# Design review: an antibody Fv against Hfq

The target is the RNA chaperone Hfq from Spirochaetia: MSTRQHRSDQDQIIEKAKKKASRLTLYLKNGVPVRGKVMAHDSHTVYVITDKSPTLVFKHSISSVFPVRHPVPGKP

The starting Fv is: VH: QVQLVQSGAEVKKPGASVKVSCKAFGYTSTRYLIHWVRQAPGQGLEWVGWIFIYSGDTNYAQKFQGRVTMTRDTSISTAYMELSRLRSDDTAVYYCARGNDKYTAFDIWGQGTMVTVSS VL: DIQMTQSPSSVSASVGDRVTIACRASESIFNDLNWYQQRPGKAPQLLIYAASNLQSGVPSRFSGSGSGTDFTLTINSLQPEDFATYYCQQFDSAPWTFGGGTKLEIK

Predicted structure:
Amino acid sequence: MSTRQHRSDQDQIIEKAKKKASRLTLYLKNGVPVRGKVMAHDSHTVYVITDKSPTLVFKHSISSVFPVRHPVPGKP
Amino acid sequence: QVQLVQSGAEVKKPGASVKVSCKAFGYTSTRYLIHWVRQAPGQGLEWVGWIFIYSGDTNYAQKFQGRVTMTRDTSISTAYMELSRLRSDDTAVYYCARGNDKYTAFDIWGQGTMVTVSS
Amino acid sequence: DIQMTQSPSSVSASVGDRVTIACRASESIFNDLNWYQQRPGKAPQLLIYAASNLQSGVPSRFSGSGSGTDFTLTINSLQPEDFATYYCQQFDSAPWTFGGGTKLEIK
Repeated sequence: MSTRQHRSDQDQIIEKAKKKASRLTLYLKNGVPVRGKVMAHDSHTVYVITDKSPTLVFKHSISSVFPVRHPVPGKP
Repeated sequence: QVQLVQSGAEVKKPGASVKVSCKAFGYTSTRYLIHWVRQAPGQGLEWVGWIFIYSGDTNYAQKFQGRVTMTRDTSISTAYMELSRLRSDDTAVYYCARGNDKYTAFDIWGQGTMVTVSS
Repeated sequence: DIQMTQSPSSVSASVGDRVTIACRASESIFNDLNWYQQRPGKAPQLLIYAASNLQSGVPSRFSGSGSGTDFTLTINSLQPEDFATYYCQQFDSAPWTFGGGTKLEIK
């Protein structure tokens, strides 16, 4: 139940970011961050445009999801 | 090497629909976005939305939600934009465009398709 | 939606002049801004991406600067082919929005 609720919370964050085309950070279970804009997702995968290339991420490999905070000029 | 070629000009009556095609040449994968941008005569540029060619997933500007449908046929490397319930203020050149290597800017544009909506 | 305001709406200049075009966002877009050139009857062409990066094949007389809300396109030593309309465009969040354009005309 908490795993399913946690996954639903992740999906809501991913869907919101996709709608706004805003940047996310996806931390993989191996500790690798994937940063970029979500272009598409389904029940198992997320397609992210990164600085390198479009990246397919399997949702079962994600440990956490964060909106990327853009630096504001003159503010730490 | 990469090129986008659009279908020809269309003349339509108010209330009709139009479907514009955009054929991609020189692509080696389906992992790219096609954006649609329009320009009314003598006016600026307006983003309509995008389609991710691999998945068919779309993102539309709110203004067009409910009237626009973007599709693709990966077997012929072609994206489509259909706009329904046309009004005279939909008269514009409709462009398809691709993002650059990082998908952040429109570096390849189709030649444009003039859609004229008149009584 | 993020509003993009360009100024001036038009400018007259001579070959060899230096011209600056301003673009202001209604909220911070960091450096998520592109510049396009459009010649009459043609599709737009990318000049500058992500505020300051020169697109491949674009002459070095074009440059972009700024971050946050205020951005500038500069054209040093105008050439005859530079007389066109220029648009800024943000890609920070959907919908992608363009400035109203700046028409650069020969004096």

HC and LC mark the binder's heavy and light chains, each numbered sequentially. Every structure and outcome here is a computed view of the interface, and none is a laboratory measurement.

The site centres on a largely hydrophobic strand surface formed by Hfq Met39, Ala40, Tyr47 and Ile49, which the heavy-chain loops cover. Beside it, Hfq Lys18, Lys19 and Lys20 sit in a helix and meet CDR-H2 and CDR-L3. The light chain also engages Hfq Arg23 and Lys37.

## HC Tyr103Pro

HC Tyr103Pro is predicted to be harmless but no help, so the starting design remains the parent. In CDR-H3, tyrosine lies against Hfq Ile49 and Pro54, while proline keeps only Ile49. HC Lys102 loses Hfq Asp51, but HC Thr104 gains Hfq Lys37, which may offset the losses.

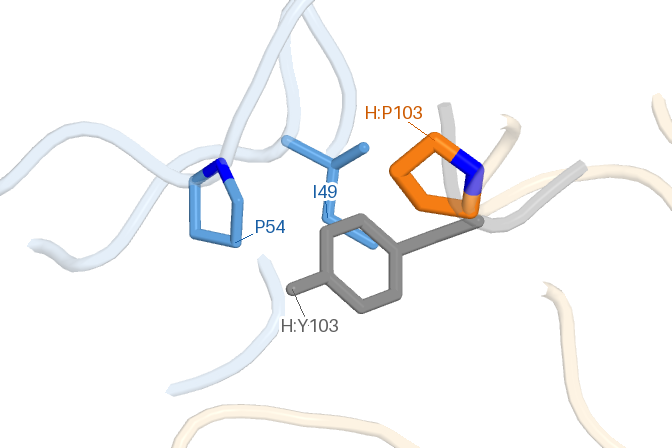
HC Tyr103Pro, with the old side chain in gray, the new one in orange, and Hfq Ile49 and Pro54 in blue. Dashes in these pictures mark polar contacts in a single prediction; a bond that most other predictions lack is treated as absent in the text.

## HC Asp57Asn + HC Tyr103Arg

Together, HC Asp57Asn + HC Tyr103Arg are predicted to impair binding. The parent's aspartate, in CDR-H2, forms a salt bridge with Hfq Lys18, which neutral asparagine cannot do. Arginine puts a charge where tyrosine meets the nonpolar Hfq Ile49 and Pro54. Either could be costly, but the candidate cannot be placed reliably on the target, so its contacts are unknown.

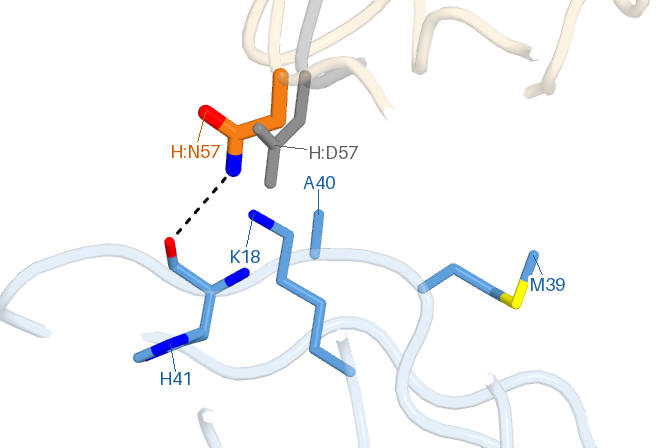
HC Asp57Asn with Hfq Lys18, Met39, Ala40 and His41.

## HC Phe52Tyr

HC Phe52Tyr is predicted to improve binding, and this candidate becomes the parent. Either ring at this CDR-H2 position rests on Hfq Ala40 and Tyr47, so the differences lie nearby. HC Arg31 gains a hydrogen bond from its backbone to Hfq Tyr47 and a contact with Hfq Leu56, and HC Trp50 bonds to the backbone of Hfq Met39. HC Tyr54 loses its contact with Hfq Tyr47. The added hydroxyl has no evident partner and may act by changing how the loops settle.

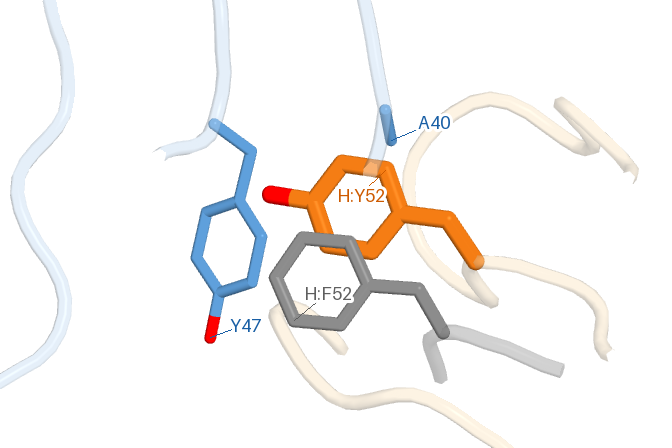
HC Phe52Tyr beside Hfq Ala40 and Tyr47.

## HC Tyr52Phe + HC Tyr103Leu

The pair HC Tyr52Phe + HC Tyr103Leu is predicted to be harmful and is set aside. Phenylalanine adds a contact with Hfq Met39, and leucine sits against Hfq Ile49, which the parent's tyrosine only grazes. However, the binder shifts, and the recent gains at HC Arg31 and HC Trp50 disappear. Those losses plausibly outweigh the extra nonpolar contact.

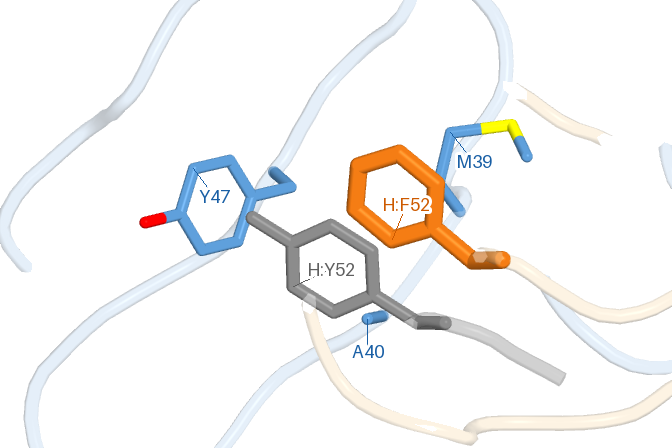
HC Tyr52Phe with Hfq Met39, Ala40 and Tyr47.

## HC Tyr52Phe + LC Asp92Glu

Predicted binding also suffers with HC Tyr52Phe + LC Asp92Glu. The ring still meets Hfq Ala40 and Tyr47, and the longer acid in CDR-L3 keeps its backbone hydrogen bond to Hfq Lys37. Again the binder moves and loses the same HC Arg31 and HC Trp50 interactions. The repetition points toward the shared phenylalanine, though neither pair separates its effect from its partner's.

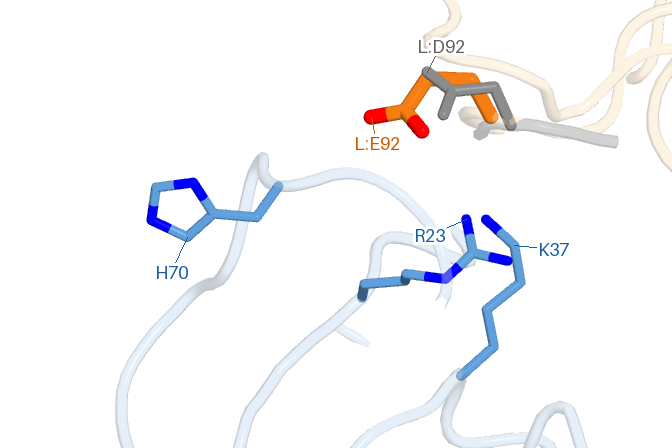
LC Asp92Glu near Hfq Arg23, Lys37 and His70.

## HC Tyr54Leu

HC Tyr54Leu is predicted to impair binding severely. In the parent, this CDR-H2 tyrosine only brushes Hfq Asp42, yet with leucine no dependable complex emerges. So light a contact does not explain the loss; the ring may help shape the loop.

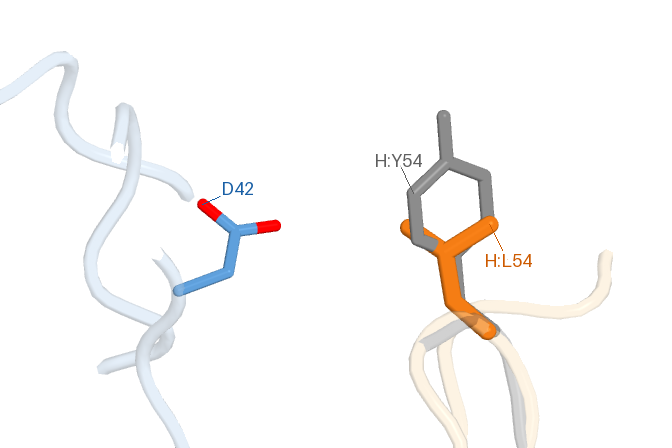
HC Tyr54Leu next to Hfq Asp42.

## HC Leu33Phe + LC Asp92Lys

Combining HC Leu33Phe + LC Asp92Lys is predicted to be harmful. In CDR-H1, leucine contacts Hfq Met39, and the larger ring also reaches Ala40 and Tyr47, but HC Arg31 loses its hold on Hfq Tyr47 and Leu56. The lysine gives up the backbone hydrogen bond to Hfq Lys37 and brings positive charge toward an already basic patch. Crowding, repulsion or both could be responsible.

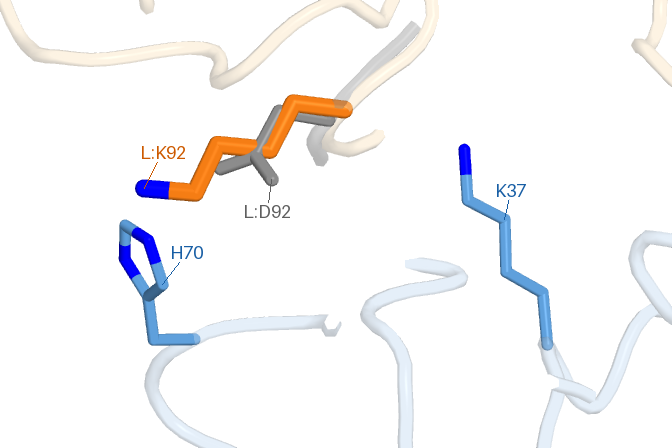
LC Asp92Lys with Hfq Lys37 and His70.

## HC Asp57Tyr

A large loss of binding is predicted for HC Asp57Tyr. Despite lying near the like-charged Hfq Glu15, the aspartate pairs with Hfq Lys18, touches Ala40 and bonds to the His41 backbone. Tyrosine removes the charge and adds bulk, probably a poor fit for this polar niche, although the candidate's placement is too uncertain to show it.

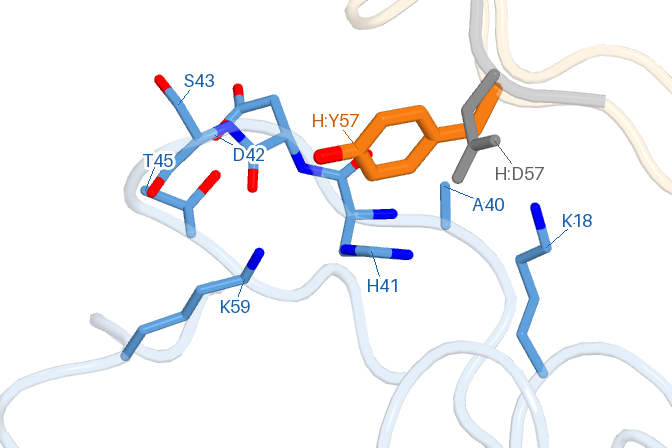
HC Asp57Tyr laid onto the parent's pose, among Hfq residues including Lys18, Ala40, His41 and Asp42.

## HC Thr58Glu

HC Thr58Glu leaves predicted binding about the same and is not carried forward. This CDR-H2 residue bonds to Hfq Lys18 through its backbone before and after the substitution, which likely explains why the side chain matters little.

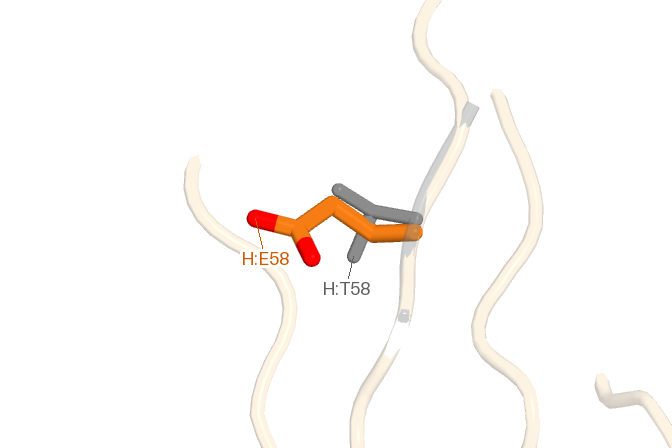
HC Thr58Glu, with no Hfq residue close enough to be drawn.

## HC Thr104Ile

HC Thr104Ile is predicted to be helpful and joins HC Tyr52 in the parent. Threonine in CDR-H3 hardly reaches Hfq Met39, whereas isoleucine nestles against Met39 and Ile49. It keeps threonine's branched shape but replaces the hydroxyl with a larger hydrocarbon group, which appears to suit this hydrophobic surface.

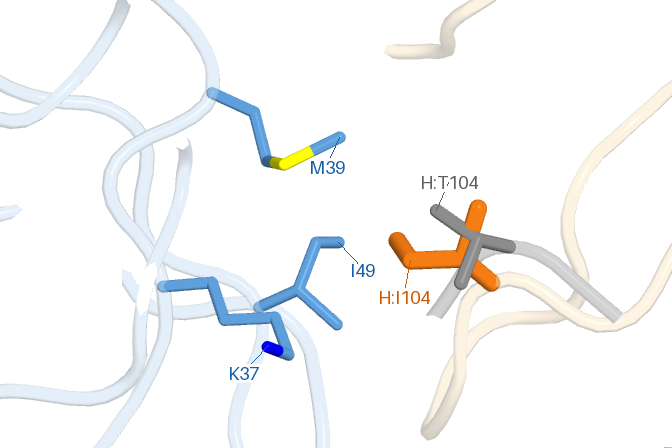
HC Thr104Ile with Hfq Lys37, Met39 and Ile49.

## HC Tyr52Phe + HC Asp101Gly

HC Tyr52Phe + HC Asp101Gly is predicted to be very harmful. The ring retains Hfq Ala40 and Tyr47. In CDR-H3, aspartate rests on Hfq Pro54, while glycine only skims Ile49, Ser53 and Pro54. Lost packing and a more flexible loop are plausible causes, but the glycine is not tested alone.

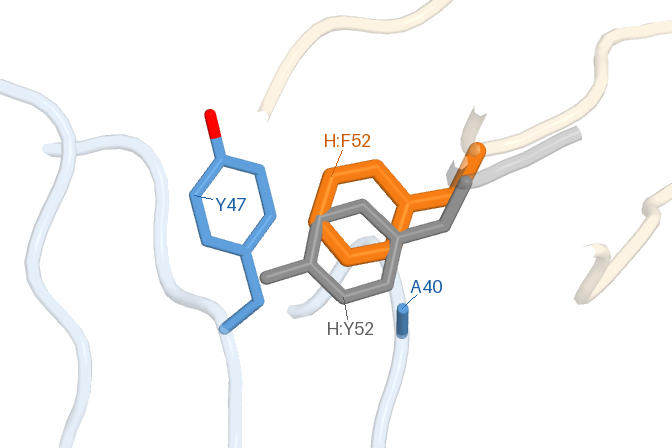
HC Tyr52Phe beside Hfq Ala40 and Tyr47.

## HC Asp57Gln

With HC Asp57Gln, predicted binding falls sharply. Glutamine keeps the Hfq Ala40 contact and the bond to the His41 backbone, but loses the salt bridge and packing with Lys18. HC Thr58 also lets go of Hfq Lys18, HC Trp50 loses its bond to Hfq Met39, and HC Arg31 leaves Hfq Leu56. The short, charged aspartate seems to anchor its neighbours in a way that a neutral amide cannot.

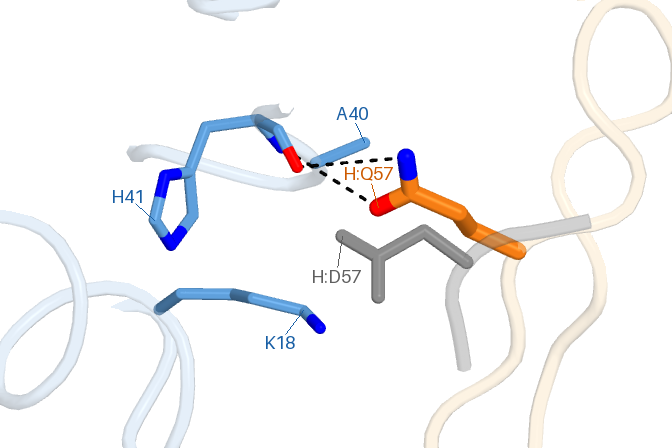
HC Asp57Gln with Hfq Lys18, Ala40 and His41.

## LC Ala94Asp

LC Ala94Asp is predicted to impair binding greatly. The CDR-L3 alanine sits against Hfq Lys20, with a hydrogen bond joining their backbones. An acid might seem suited to the nearby lysines, but the candidate yields no trustworthy arrangement. Such a close backbone approach may leave too little room for a larger group that needs hydration.

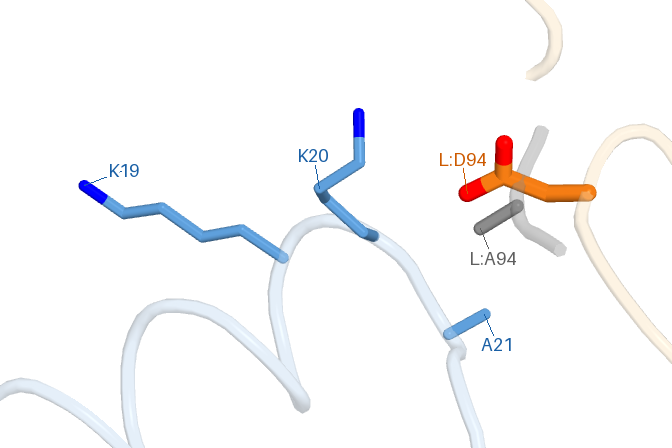
LC Ala94Asp near Hfq Lys19, Lys20 and Ala21.

## HC Tyr52Phe + HC Ser55Asn

HC Tyr52Phe + HC Ser55Asn is predicted to improve binding, and both substitutions enter the parent. Serine in CDR-H2 makes only a glancing contact with Hfq His41, while the longer asparagine lies against Hfq Asp42 and hydrogen-bonds to it. Phenylalanine keeps Hfq Ala40 and Tyr47 and adds Leu56, which HC Tyr54 now contacts too. HC Asp57 loses packing on Hfq Lys18 but retains the salt bridge. The new hydrogen bond is an attractive explanation, yet the gain belongs to the pair.

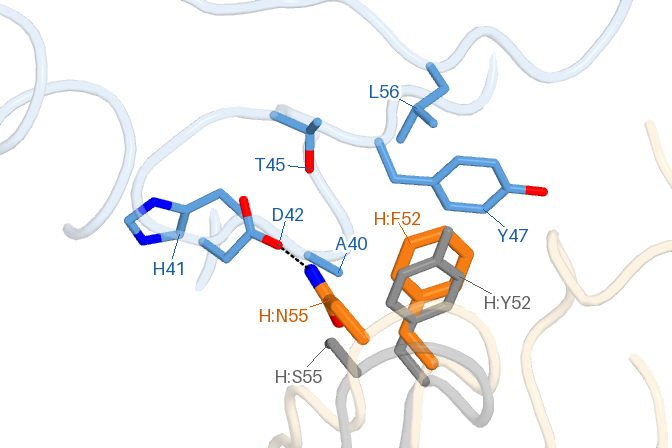
HC Tyr52Phe + HC Ser55Asn with Hfq Ala40, His41, Asp42, Thr45, Tyr47 and Leu56.

## LC Phe91Thr

LC Phe91Thr is predicted to be helpful and is kept. The backbone at this CDR-L3 position bonds to Hfq Lys37 with either side chain. The gain appears at LC Asp32 in CDR-L1, which now forms a salt bridge with that lysine. Removing the bulky ring may let the charges approach each other.

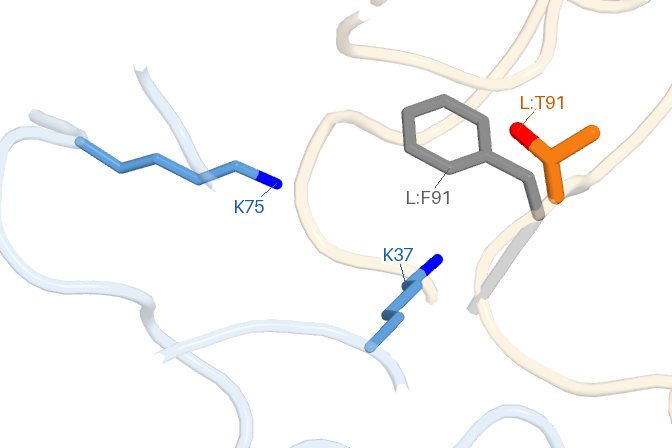
LC Phe91Thr with Hfq Lys37 and Lys75.

## HC Ser55Asn + HC Thr104Ile + LC Phe91Thr

The best design overall is: VH: QVQLVQSGAEVKKPGASVKVSCKAFGYTSTRYLIHWVRQAPGQGLEWVGWIFIYNGDTNYAQKFQGRVTMTRDTSISTAYMELSRLRSDDTAVYYCARGNDKYIAFDIWGQGTMVTVSS VL: DIQMTQSPSSVSASVGDRVTIACRASESIFNDLNWYQQRPGKAPQLLIYAASNLQSGVPSRFSGSGSGTDFTLTINSLQPEDFATYYCQQTDSAPWTFGGGTKLEIK

It carries these three substitutions, with HC position 52 back at its original phenylalanine. Its interface is modelled with confidence, and it is predicted to bind far better than the starting Fv.

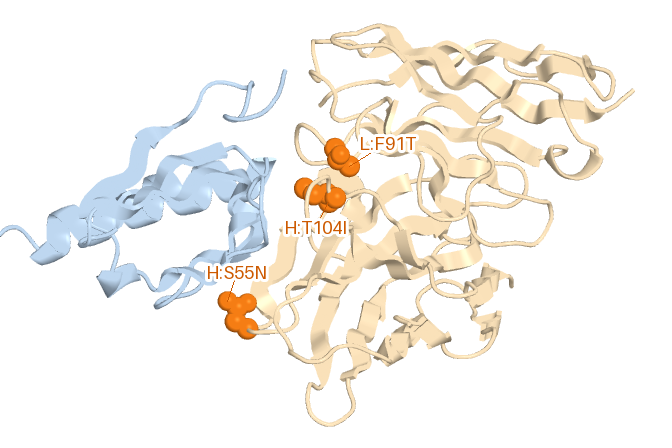
The whole final complex, with Hfq in pale blue, the binder in pale orange and the side chains that differ from the start as orange spheres.

## What Hfq wants from a binder

The predictions favor nonpolar cover over the central strands: HC Leu33, Trp50 and Ile104 on Hfq Met39, and an aromatic ring at HC position 52 on Hfq Ala40 and Tyr47. Tyrosine helps there in the starting background, while phenylalanine does well alongside HC Asn55, which reaches Hfq Asp42.

Around that centre, they favor well-placed acids, with HC Asp57 facing Hfq Lys18 and LC Asp32 facing Hfq Arg23 and Lys37. LC Asp92 also pairs with Hfq Arg23 in the final model. Small residues suit the close backbone contacts, namely LC Thr91 at Hfq Lys37 and LC Ala94 at Hfq Lys20. HC positions 58 and 103 tolerate glutamate and proline, respectively, without benefit.

The predictions argue most clearly against replacing HC Asp57 with a neutral residue, exchanging HC Tyr54 for leucine, or putting aspartate at LC position 94. Glycine at HC position 101 and lysine at LC position 92 also warrant caution, though that evidence comes only from paired substitutions.